Researcher: The target is the abortive phage infection protein from Bacillaceae.

Target sequence: MVELTNQEIQDILNKLRDGELEEYCVSKEDFMAFRKVLIEREDFKHFHGTAKRGGSIVYRYTKDPRS

Starting minibinder: NNKKGKSYNVTDKDIKKLVKERFPFLEKELNKAGFSKKEKKIVRKKMLKASKKAIKPTGIIESLAAARSIVYYVTYIVLDDVIWDKKQ

Folding the sequences together gives this model.
């Protein structure tokens, strides 16, 4: 099993923020590691996760924070 | 109802049952964060609403296990939102 590092997760989140990635699909195996990094970000509320069948979550970045 | 490849129409009753099953985990995390009984009731309502929003637009899901997986992730999304809001 290959686990994402915190730096790799930060890079993905930065790419989503900057528009270099439109979306990123987080596997069930990576979810907890991804979540731990995401919840500490100042822009946490700008990330929108959509749960997919099969146990993954697709994250996208929005310019308006989630209310 | 965990048969792979079979379509399943998830009802409000199904979603309420899944939320009821999962809420004890969320409640434990809320207790650690100092949420009151009144606040926990509000969060449970948010969890149910978010679970319905995540499941019902598609309407058709391959199994109750797939719906349960969605509720699992919604639990963390809701938890993290309310923890963030309480810190602000």
């Amino acid at each position: 099993m290959v686990e994402l590092t915190n730096q790799e997760i930060q890079d993905i989140l930065n790419k989503l923020r900057d528009g270099e990635l439109e979306e990123y699909c987080v596997s069930k195996e990576d979810f907890m590691a991804f979540r731990k990094v995401l919840i500490e970000r100042e822009d946490f509320k700008h990330f929108h996760g959509t749960a997919k069948r099969g146990g993954s979550i697709v994250y996208r970045y929005t310019k308006d924070p989630r209310s | 109802n965990n048969k792979k490849g079979k379509s399943y129409n998830v009802t409000d009753k199904d979603i309420k049952k899944l939320v009821k099953e999962r809420f004890p985990f969320l409640e434990k995390e809320l207790n650690k964060a100092g949420f009151s009984k009144k606040e926990k009731k509000i969060v449970r309502k948010k969890m149910l609403k978010a679970s319905k929003k995540a499941i019902k637009p598609t309407g058709i899901i391959e199994s109750l296990a797939a719906a349960r997986s969605i509720v699992y992730y919604v639990t963390y999304i809701v938890l993290d939102d309310v923890i963030w809001d309480k810190k602000q």

Modeller: All structures and binding outcomes here are computed predictions, not measurements.

Researcher: The first round is Y76N+W84K, in the binder's third helix. Tyr76 rests against the target's Phe31, Met32 and Arg35, and Trp84 against its Glu42, Phe44 and Lys45. What is the expected outcome?

Modeller: Probably greatly diminished binding, with no reliable pose. Losing aromatic surface likely costs packing, though the replacements' effects cannot be separated.

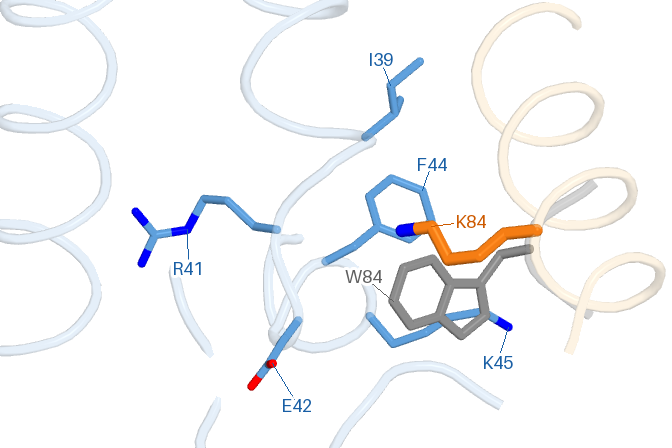
W84K overlaid on the earlier pose, with the old side chain gray, the new one orange, and target residues including Phe44 and Lys45 blue. Only one of the repeated predictions is pictured each time, with dashes for its possible hydrogen bonds; the text follows the consensus of the predictions, so the two can differ.

Researcher: Binder Lys53, in helix two, has no stable target contact, while Asp81 forms a salt bridge with target Arg66. Does K53E+D81K tighten or loosen the modelled complex?

Modeller: It loosens it severely, leaving no dependable pose. Lys81 may repel Arg66, but K53E could contribute. The starting design remains the parent sequence.

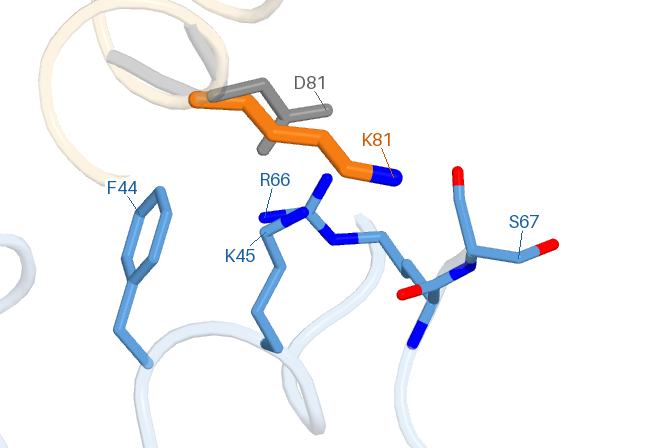
D81K overlaid on the earlier pose, near target Lys45 and Arg66.

Researcher: Y73Q+D81E+W84V revisits Asp81 and Trp84 and alters Tyr73, which touches target Phe31, Gly55 and Ile57 and hydrogen-bonds to Gly55's backbone. Does predicted binding drop?

Modeller: Yes, it drops. Gln73 keeps that bond but loses Phe31, Glu81 loses the salt bridge, and Val84 reaches only target Phe44. These losses apparently outweigh gains elsewhere.

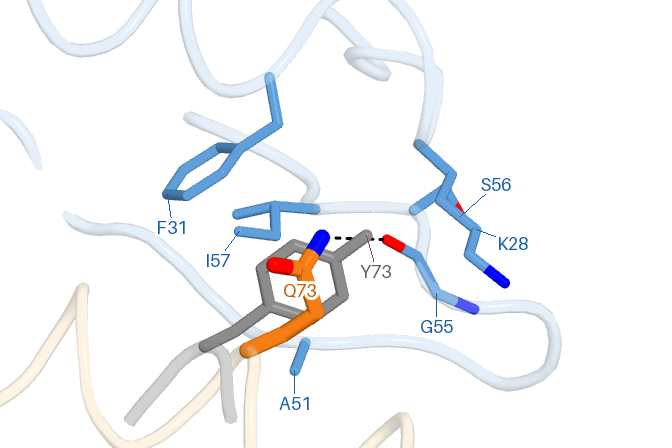
Y73Q beside target Phe31, Gly55 and Ile57.

Researcher: Binder loop residue Ile61 leans on target Arg53, and Tyr72 grazes target Met32. Which way does predicted affinity move with I61V+Y72K?

Modeller: Upward, making this the parent sequence. Val61 only brushes Arg53, Lys72 has no lasting contact, and binder Tyr73 leaves target Gly55. However, binder Ser7 and Glu62 gain hydrogen bonds to Arg53, so the loop may sit better.

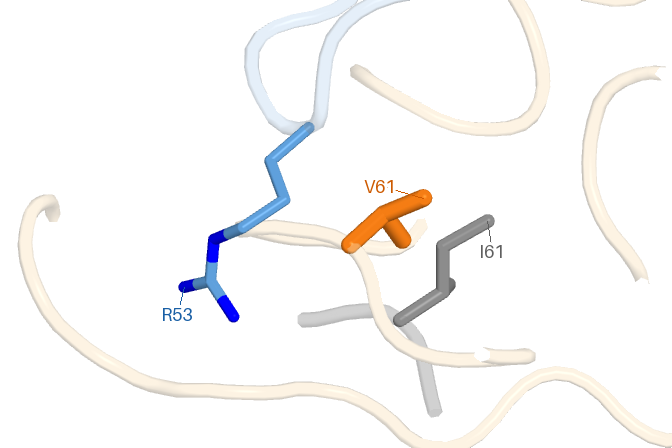
I61V beside target Arg53.

Researcher: Tyr76 still meets target Phe31, Met32 and Arg35, Asp81 pairs with target Lys45 and Arg66, and Trp84 covers target Phe44 and Lys45. What is expected of Y76N+D81E+W84K?

Modeller: Probably much weaker binding. No trustworthy pose emerges. The aromatic losses shared with round one are the likeliest cause.

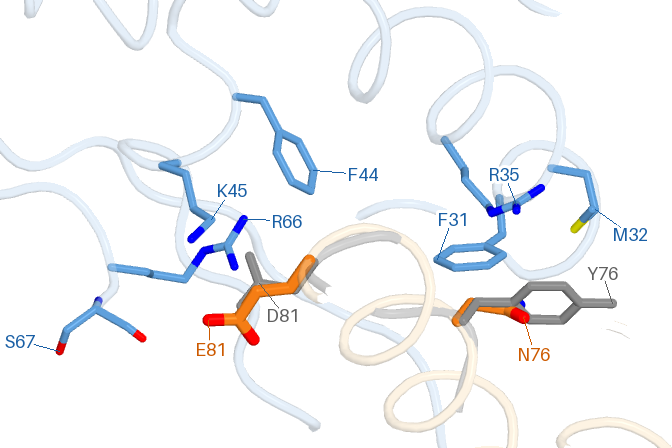
Y76N+D81E overlaid on the earlier pose, near target Phe31, Arg35 and Arg66.

Researcher: S69F+Y73M+W84K alters Trp84 again, along with Ser69, hydrogen-bonded to target Gly55's backbone, and Tyr73, against target Lys28, Phe31 and Ile57. Does the modelled complex tighten or loosen?

Modeller: It loosens greatly, and the binder's placement becomes uncertain. Lys84 may be unwelcome beside target Lys45, though the other replacements could matter too.

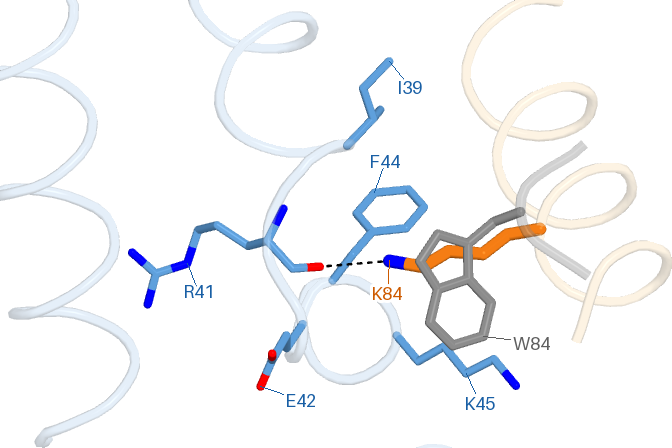
W84K near target Glu42, Phe44 and Lys45.

Researcher: Judge Y73N+W84Y, starting from those same Tyr73 and Trp84 contacts. Does computed binding drop?

Modeller: Yes, it falls. Asn73 retains only target Phe31, while Tyr84 keeps Phe44 and Lys45 and hydrogen-bonds to target Glu42's backbone. Binder Ser7 and Glu62 lose their bonds to target Arg53, which may contribute.

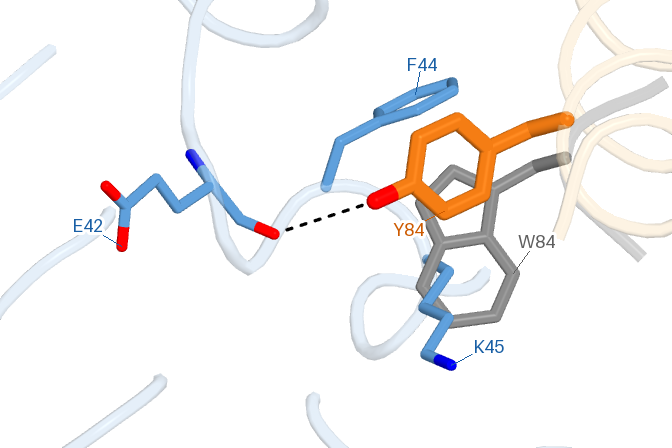
W84Y near target Glu42, Phe44 and Lys45, with the old binder overlaid on the new pose.

Researcher: Thr58, in the binder's second helix, makes no consistent target contact. Where does predicted affinity go with T58I?

Modeller: Upward, and T58I joins the parent sequence. Ile58 lies against target Ala51, Lys52 and Arg53, and binder Ile60 regains a backbone hydrogen bond to Arg53. The larger, nonpolar side chain probably suits the alanine and the hydrocarbon stems of its charged neighbours.

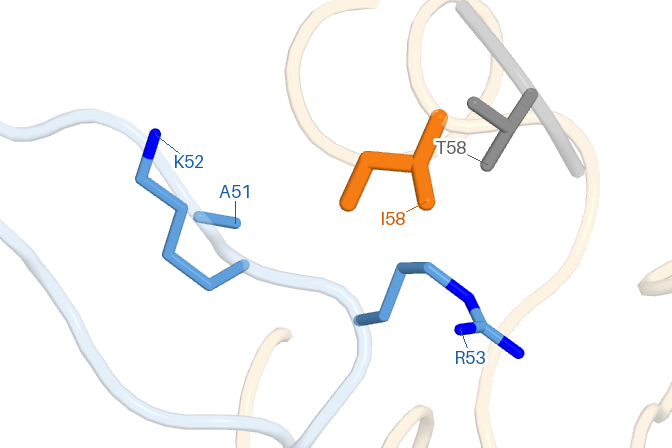
T58I beside target Ala51, Lys52 and Arg53.

Researcher: Asp81 now touches target Lys45 and pairs with Arg66. What outcome is expected from D81R?

Modeller: Probably diminished binding. Arg81 reaches target Phe44 but loses the salt bridge and brings positive charge near Lys45, suggesting this patch prefers an acid.

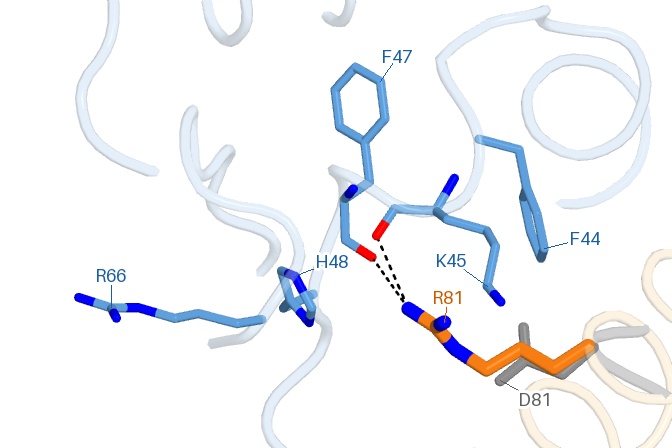
D81R near target Phe44, Lys45 and Arg66.

Researcher: Val61 currently contacts target Arg53, and Asp85, on helix three, forms a salt bridge with target Lys45. Does V61Q+D85S tighten or loosen the modelled complex?

Modeller: It loosens it sharply. The pose shifts, Gln61 only skims Arg53, Ser85 disengages, and binder Glu62 loses its hold on target Arg53 and Gly54. Weakening separate anchors together may explain the large effect.

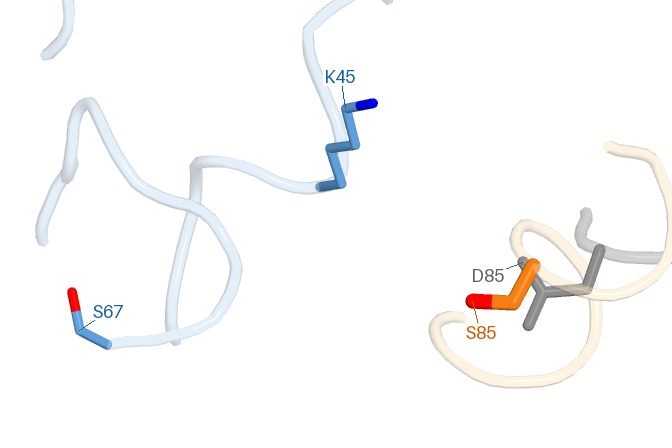
D85S near target Lys45 and Ser67.

Researcher: In the binder's loop, Glu62 touches target Arg53 and Gly54, bonding backbone to backbone with Arg53. Does predicted binding drop with E62K?

Modeller: Yes, it drops. Lys62 keeps those contacts, so they don't explain the decline. Repulsion from Arg53 is plausible.

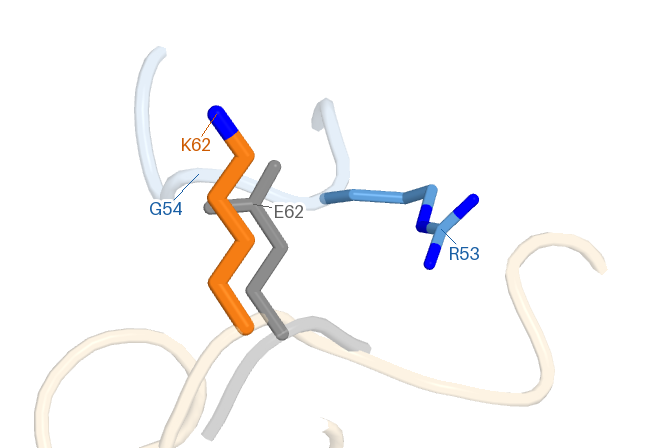
E62K beside target Arg53 and Gly54.

Researcher: Tyr73 sits against target Phe31 and Ile57, while its neighbour Val74 has no regular target contact. Which way does computed affinity move with Y73S+V74I?

Modeller: Upward, and both carry forward. Ser73 keeps those partners, and Ile74 just reaches Ile57. Binder Glu62 gains a salt bridge to target Arg53, while Ser69 and Lys72 meet target Lys28 and Met32, respectively. A very small residue at 73 may let the helix settle better.

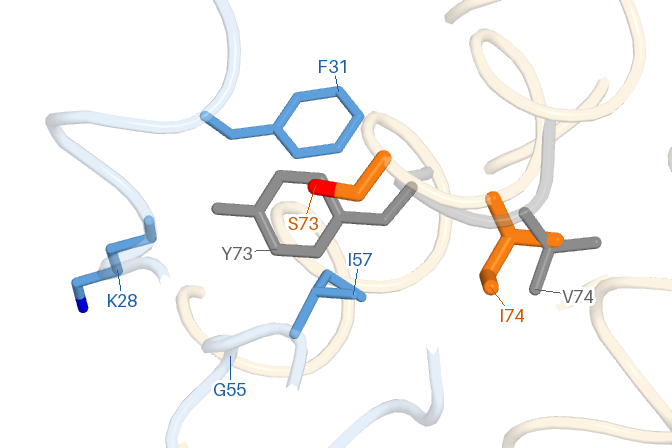
Y73S+V74I near target Phe31 and Ile57.

Researcher: Neither binder Lys3, in a loop, nor Leu18, in helix one, steadily touches the target. What is expected of K3L+L18F?

Modeller: Probably unchanged binding, presumably because both positions stay outside the interface. The parent sequence stands.

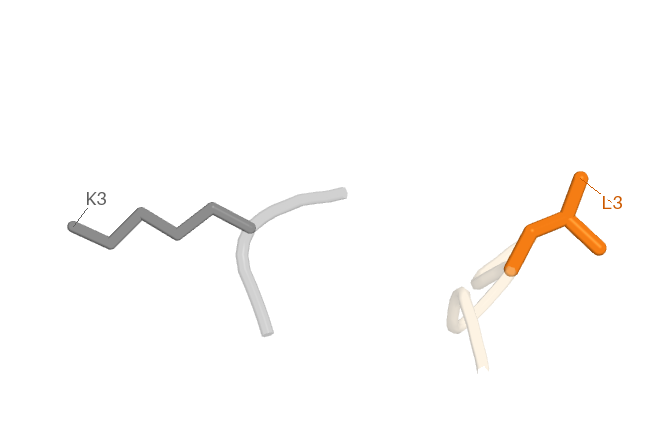
K3L, with the old binder overlaid on the new pose and no target residue close enough to draw.

Researcher: Ile60 makes a backbone hydrogen bond to target Arg53, Ser69 touches target Lys28, and Ile77 meets target Phe31. Does I60L+S69H+I77M tighten or loosen the modelled complex?

Modeller: It tightens it, becoming the parent sequence. Leu60 and His69 preserve those contacts, while Met77 spans target Phe31 and Gly49. Methionine's flexible reach may help, though its contribution isn't isolated.

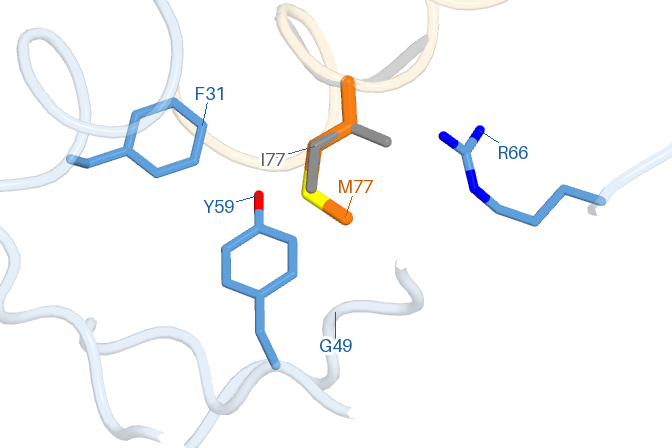
I77M near target Phe31, Gly49 and Tyr59.

Researcher: Judge M77F, replacing that methionine against target Phe31 and Gly49. Does predicted binding drop?

Modeller: Yes, steeply. Phe77 keeps Gly49 and reaches target Ile57 and Tyr59, but loses Phe31. A rigid ring probably fits this space poorly.

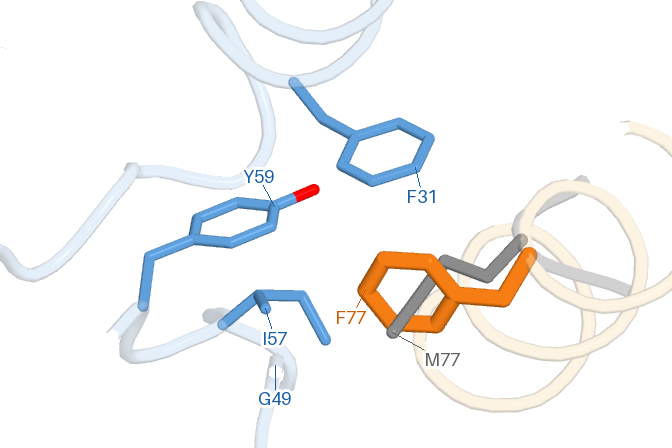
M77F among target Phe31, Gly49, Ile57 and Tyr59.

Researcher: Ser73 contacts target Phe31 and Ile57. Where does modelled affinity move with S73Y?

Modeller: Downward. Tyr73 keeps both and hydrogen-bonds to target Gly49's backbone, yet binder Val61, Met77 and Asp80 lose packing against target Arg53, Phe31 and Arg35, respectively. Its bulk seems to unsettle the wider interface.

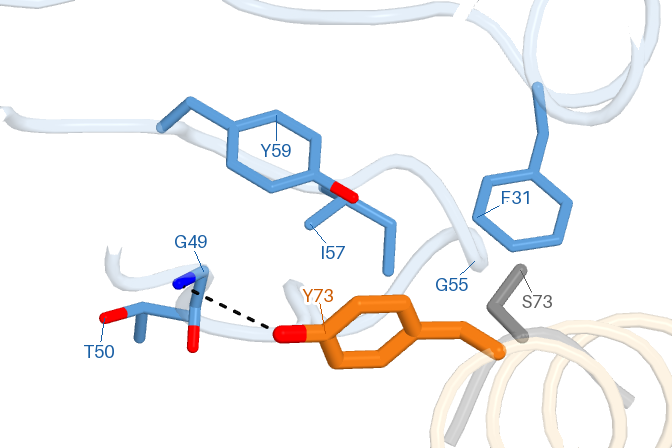
S73Y near target Phe31, Gly49 and Ile57.

Researcher: Which design is best overall?

Modeller: The one from round fourteen, carrying T58I+I60L+I61V+S69H+Y72K+Y73S+V74I+I77M. It is predicted to bind far better than the start, with a confidently modelled interface.

Final sequence: NNKKGKSYNVTDKDIKKLVKERFPFLEKELNKAGFSKKEKKIVRKKMLKASKKAIKPIGLVESLAAARHIVKSITYMVLDDVIWDKKQ

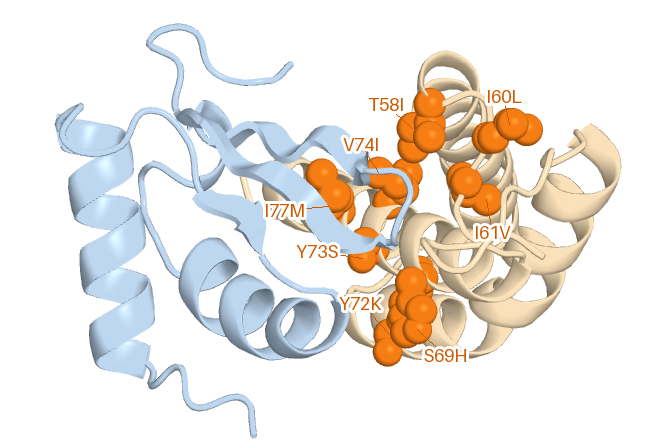
The final complex, with the target pale blue, the binder pale orange, and side chains differing from the start as orange spheres.

Researcher: What does this target want from a binder?

Modeller: Around target Ala51 to Gly54, the predictions favor nonpolar side chains at binder positions 58 and 61, backbone hydrogen bonds from 60 and 62, and glutamate at 62 beside target Arg53.

Along helix three, they favor small Ser73 and flexible Met77 against target Phe31. Aromatic Tyr76 covers target Phe31, Met32 and Arg35, and Trp84 covers target Phe44, though neither is ever replaced alone. The binder's acidic Asp80, Asp81 and Asp85 pair with target Arg35, Arg66 and Lys45, respectively, with Asp80 supported by its contacts only.

The predictions argue against positive charge at 62 or 81, phenylalanine at 77, restoring tyrosine at 73, and stripping the rings from 76 and 84 together.